Design review of a minibinder against a bacterial antibiotic biosynthesis monooxygenase

The starting design was an 84-residue minibinder that laid its first and third helices across a loop, a strand and neighboring helices of a bacterial antibiotic biosynthesis monooxygenase.

Target sequence: MFAVIARFPAARDHQDAFNQSLQKSLEITRQQPGLVAYQVLAPRPSTPTRVCLMLWRRREDFQTFVKSEASQRAHADVRPEHFDETPVLEQLDVLETWHAEAEAAT

Starting design: SEEEEEERAEDYFWEVILVGSQFLNSPDDPEDRREYFRELVALLRKIKRQVDPELFLRLKEFAKGFFKNDRDYSAERFEEYLDR

In silico complex, binder last:
Amino acid sequence: MFAVIARFPAARDHQDAFNQSLQKSLEITRQQPGLVAYQVLAPRPSTPTRVCLMLWRRREDFQTFVKSEASQRAHADVRPEHFDETPVLEQLDVLETWHAEAEAAT
Amino acid sequence: SEEEEEERAEDYFWEVILVGSQFLNSPDDPEDRREYFRELVALLRKIKRQVDPELFLRLKEFAKGFFKNDRDYSAERFEEYLDR
């Protein structure tokens, strides 16, 4: 499995526009082949920054999505002025996964 | 065409984020880091040829963020490569 941690330093004066764009992006992204799960996180203490943890079955599935028309639609409303800093995606190999509900199903 | 340019700009924005993130997340192998740096430079050169100058400058400023804390590469060095 393959993980992506996306950090979005949303600008305070654009946070509503960014949050709408992020929600639209996730609605498209969760339909993509190979996406297993995601979480949207906010920092403590609270700021407009959002962090998305995404779990993909394979790195190839993530790469295919990124180059797809669906990815183009998912990011259509995202603008550079939405951010105070450059967003960064960290790409990670998953060495272990555990979920209480998932293991109960096995 | 304005709508087309905005859609292309947003596609390039994500591509810049992905390629720049590959550079940041590359192994400590100097050859791999050099390859990803060159990929990022090549991407911005492609963008420079295909979009208006104001959009290119916005994307360049975002890409410079990937070198903020880098030991071997700087925003100034990145710009030098883009100009040549």

On binder helix 1, F13 and I17 covered the target's V78–P87 stretch, W14 sat against target F8, H75 and L89, and S21 and N25 hydrogen-bonded to the backbone of target L89. From helix 3, F62 and F66 met target T86. All structures and effects here came from computational prediction, not measurement. Each step was compared with the parent, the best design up to that point.

Step 1. D11V replaced a helix 1 aspartate that had no stable target contact. Predicted binding was weaker, and the parent was kept. The variant could not be placed reliably, so contacts offered no explanation, though valine's low helix propensity may have contributed.

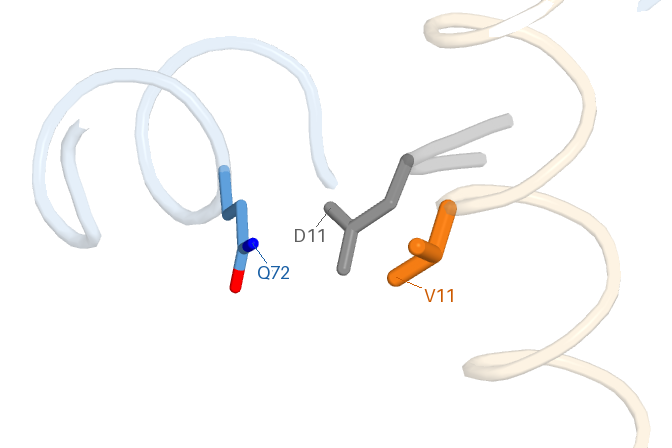
D11V is shown with target Q72, with the old side chain gray, the new one orange and the target residue blue. These views use one predicted model apiece and draw its polar contacts as dashes; only those that persist from model to model count as bonds in the text.

Step 2. E10P changed a helix 1 glutamate that grazed target A76, V78 and R79. Predicted affinity rose sharply, and this became the parent. Proline made no persistent contact, leaving the gain unexplained, although it may have altered the local shape of the helix.

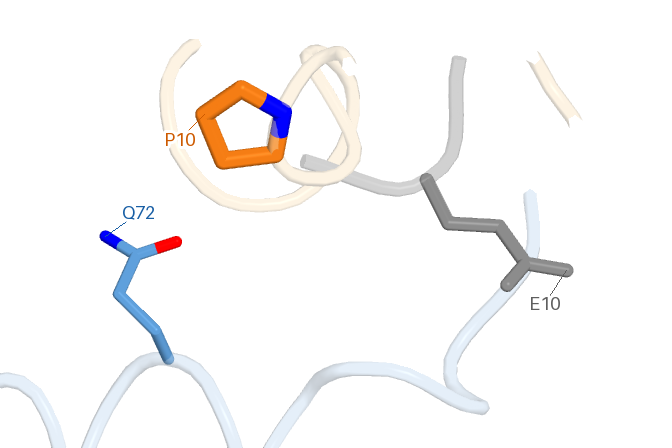
E10P is shown with target Q72, the old binder laid onto the new pose.

Step 3. D11E/F13Y/R58I/G65E spanned both interface helices. F13 had rested on target V78, R79, P80, F83 and P87, and R58 on target E81, while D11 brushed target V78 and R79, and G65 target T86. The set was predicted to be strongly deleterious and was dropped. No reliable pose emerged. A tyrosine hydroxyl might suit the largely nonpolar site poorly, but no substitution was isolated.

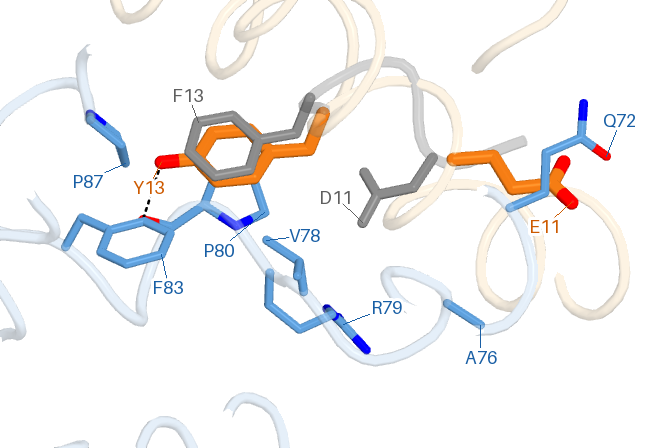
F13Y and D11E are shown with target Q72, A76, V78, R79, P80, F83 and P87.

Step 4. F62H exchanged a helix 3 ring that lay against target P80, F83, E85 and T86. Predicted binding was stronger, and the substitution was carried forward. Histidine retained the packing, except on E85, and its backbone hydrogen bond to T86. It added hydrogen bonds to T86 and the P80 backbone, while binder R58 also reached P80. A ring able to satisfy the loop's polar groups probably explained the gain.

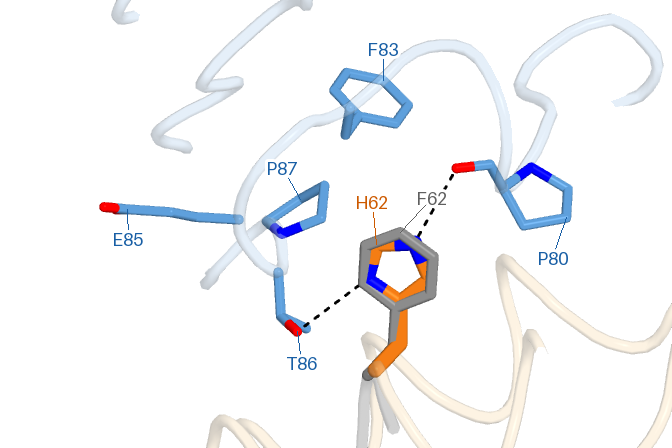
F62H is shown with target P80, F83, E85, T86 and P87.

Step 5. I17L altered the helix 1 residue resting on target P87. Predicted affinity fell, so isoleucine stayed. Leucine still touched P87, but binder F66 lost target V88. Branching close to the backbone may fit this spot better.

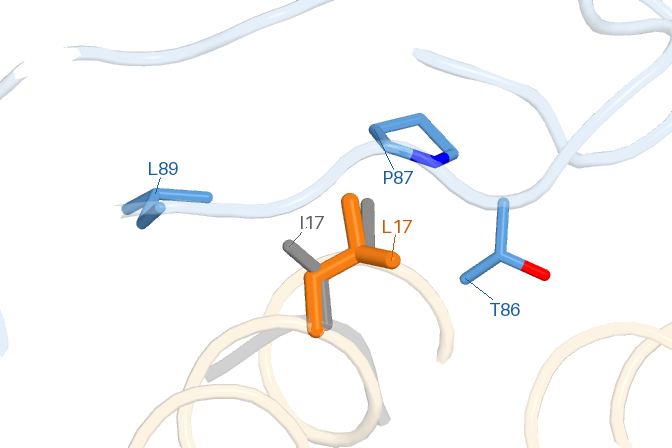
I17L is shown with target T86, P87 and L89.

Step 6. L55M lengthened a helix 3 side chain that just reached target P80. It was predicted to be neutral and was not kept. Methionine settled against P80 while binder F66 left target V88, possibly an even trade.

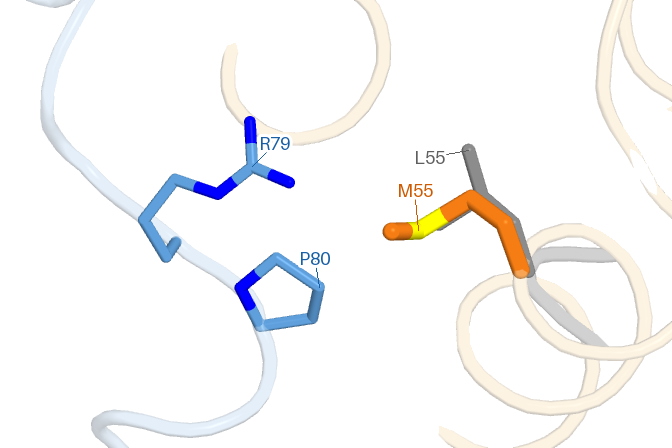
L55M is shown with target R79 and P80.

Step 7. F66I removed a helix 3 ring covering target T86 and V88. Predicted binding was essentially unchanged, and the parent stood. Isoleucine held only T86, and binder K68 gained a salt bridge to target E85. The V88 contact seemed dispensable or replaceable.

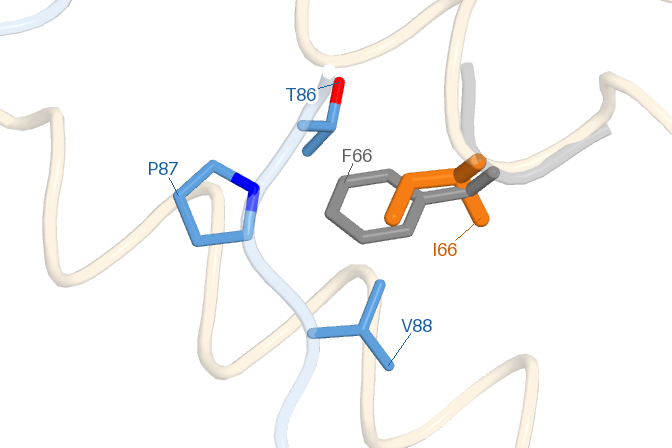
F66I is shown with target T86, P87 and V88.

Step 8. I17V/R38E/R58L/R71K changed I17, on target P87, and R58, which lay on target P80 and formed a salt bridge with target E81. Binder R38 in helix 2 and R71 in a loop had no lasting contacts. Predicted affinity held level, and the set was not adopted. V17 and L58 preserved the packing, though the salt bridge and binder F66's contact with target V88 disappeared. Valine's apparent tolerance was consistent with a preference for beta branching at position 17.

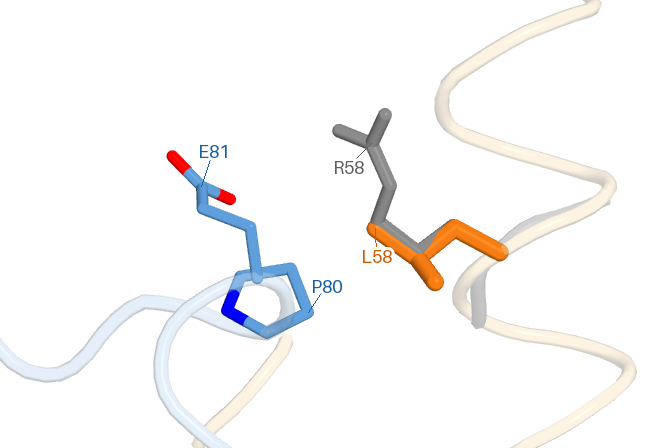
R58L is shown with target P80 and E81.

Step 9. L18F enlarged a helix 1 residue touching target V66. This was predicted to be deleterious, and leucine remained. The ring reached the target's own F62 as well as V66, while binder F66 lost target V88. That loss also accompanied neutral steps, so the added bulk was perhaps the likelier cause.

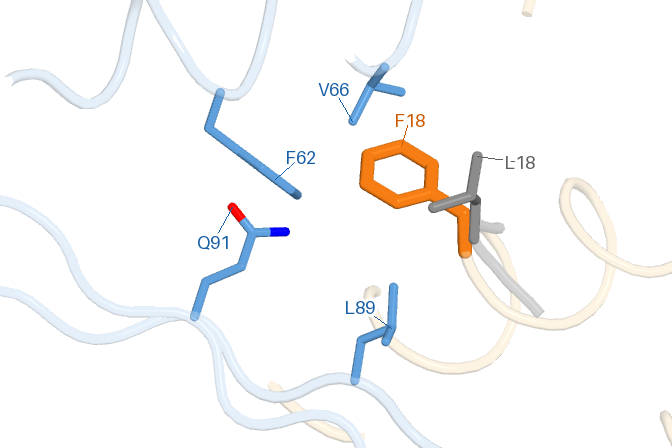
L18F is shown with target F62, V66, L89 and Q91.

Step 10. I17F/N25S/R58Y/F66Y replaced residues that respectively engaged target P87, the L89 and Q91 backbone, P80 and E81, and T86 and V88. Predicted binding was much weaker, leaving the parent in place. The variant had no dependable pose. Crowding at P87 or lost backbone hydrogen bonds were plausible causes that could not be separated.

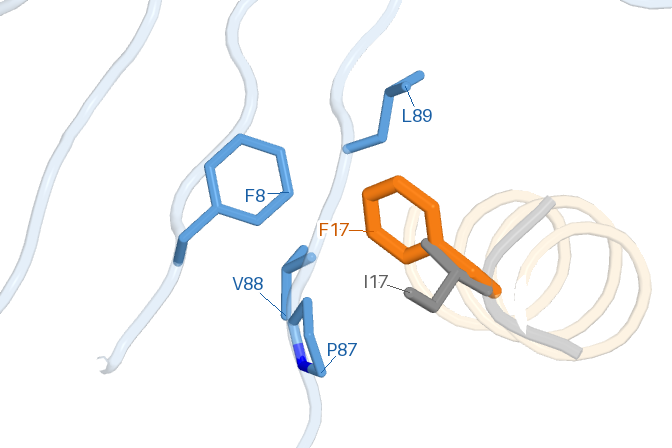
I17F is shown with target F8, P87, V88 and L89.

Step 11. Q22E/D52S/R58L/N69Y changed R58, on target P80 and E81, along with helix 1 residue Q22 and loop residues D52 and N69, which lacked regular contacts. The combination was predicted to be beneficial and became the parent. E22 hydrogen-bonded to target Q91, L58 kept the packing without the salt bridge, and S52 and Y69 found no steady partner. The new bond may have helped by extending the grip along the strand, but no single substitution could be credited.

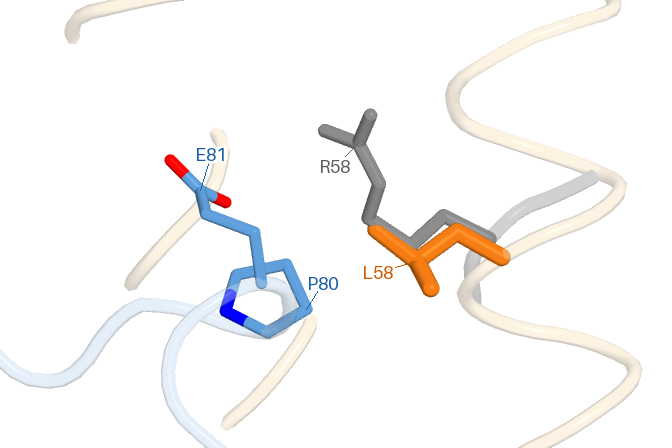
R58L is shown with target P80 and E81.

Step 12. L44M altered a helix 2 residue outside the interface. Predicted affinity stayed about the same, and the parent was retained. Methionine did not engage the target either. Binder W14 lost its hydrogen bond to target H75, suggesting that this bond contributed little.

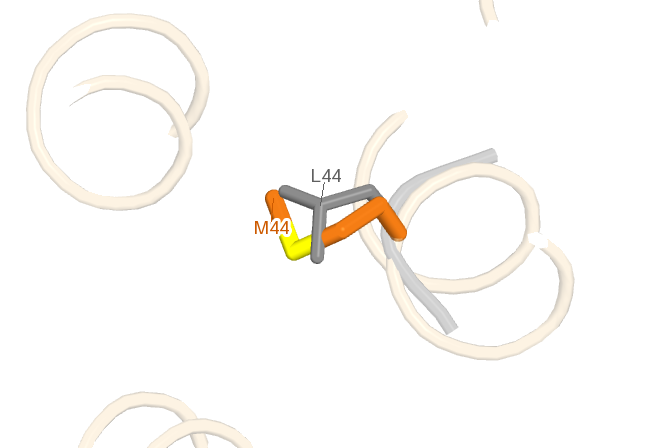
L44M is shown, with no target residue close enough to draw.

Step 13. R33Q removed a helix 2 charge with no consistent target partner. The predicted effect was neutral, so arginine stayed. Glutamine likewise remained off the interface, probably explaining the indifference.

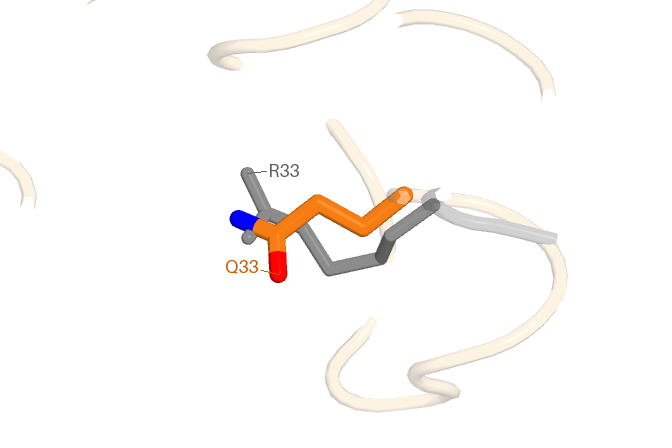
R33Q is shown, with no target residue within drawing range.

Step 14. S74T added a methyl group to a binder loop residue clear of the target. Predicted binding was comparable, and the parent continued. Threonine formed no stable contact, so there was presumably little to gain.

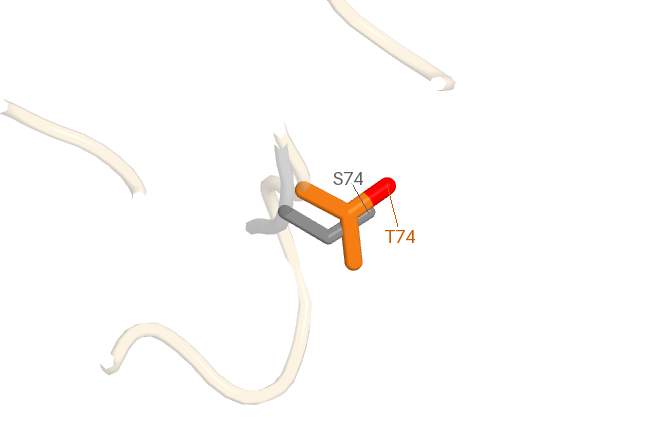
S74T is shown, with no target residue near enough to appear.

Step 15. P10Y/I17D/N25Y/E61N replaced P10, by now against target A76; I17, on target P87; N25, on target Q91 and the L89 backbone; and helix 3 residue E61, which skimmed target T86. Predicted affinity fell steeply, and the set was discarded. No trustworthy pose was found. Burying a charge against P87 could have been costly, as could either bulky tyrosine.

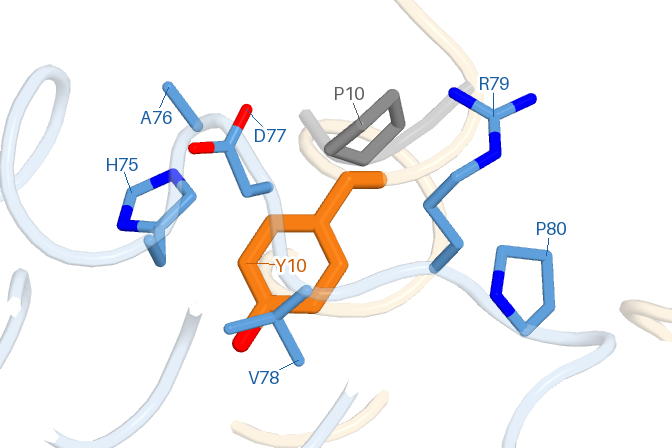
P10Y is shown with target H75 through P80, the variant laid onto the earlier design's pose.

Step 16. I17L/S21L/E61D/H62V changed I17, on target P87; S21, bonded to the target L89 backbone; E61, lightly touching target T86; and H62, bonded to target P80 and T86. The result was predicted to be highly deleterious, and the parent held. The binder's placement became uncertain. Removing the hydrogen-bonding side chains at 21 and 62 probably compounded the cost seen for I17L alone.

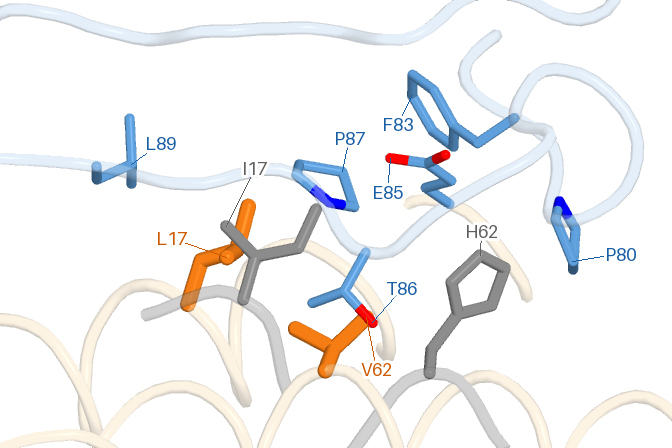
H62V and I17L are shown with target P80, F83, E85, T86, P87 and L89.

The best design was that of step 11, carrying E10P/Q22E/D52S/R58L/F62H/N69Y, with predicted binding far stronger than at the start.

Final design: SEEEEEERAPDYFWEVILVGSEFLNSPDDPEDRREYFRELVALLRKIKRQVSPELFLLLKEHAKGFFKYDRDYSAERFEEYLDR

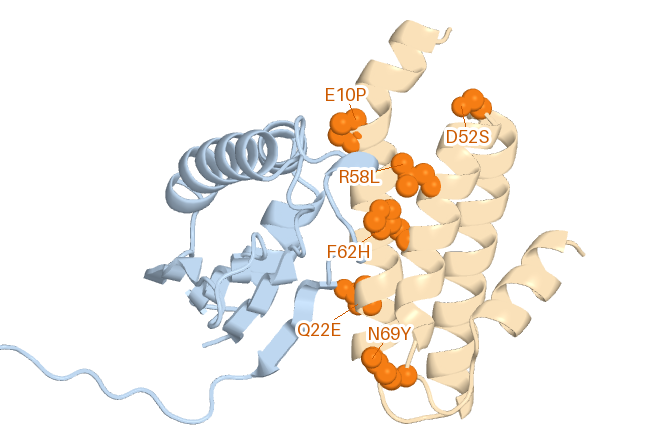
The final complex is shown with the target pale blue, the binder pale orange and side chains that differ from the start as orange spheres.

The predictions favored a binder that covered the target's V78–P87 stretch with nonpolar side chains and hydrogen-bonded along the adjoining strand. Aromatic binder residues F13 and W14 supplied broad packing, and a compact, beta-branched residue at 17 suited target P87. Small polar residues at binder positions 21 and 25 met the target L89 backbone, and E22 reached target Q91, though none was tested alone. The clearest preferences were proline at binder position 10, for uncertain reasons, and histidine at 62, which both packed and hydrogen-bonded. Position 58 accepted arginine or leucine, and 66 phenylalanine or isoleucine.

The predictions disfavored valine at binder position 11, leucine at 17 and phenylalanine at 18. They went strongly against combinations that included tyrosine at 13, put a ring or charge at 17, or stripped the polar side chains from 21 and 62.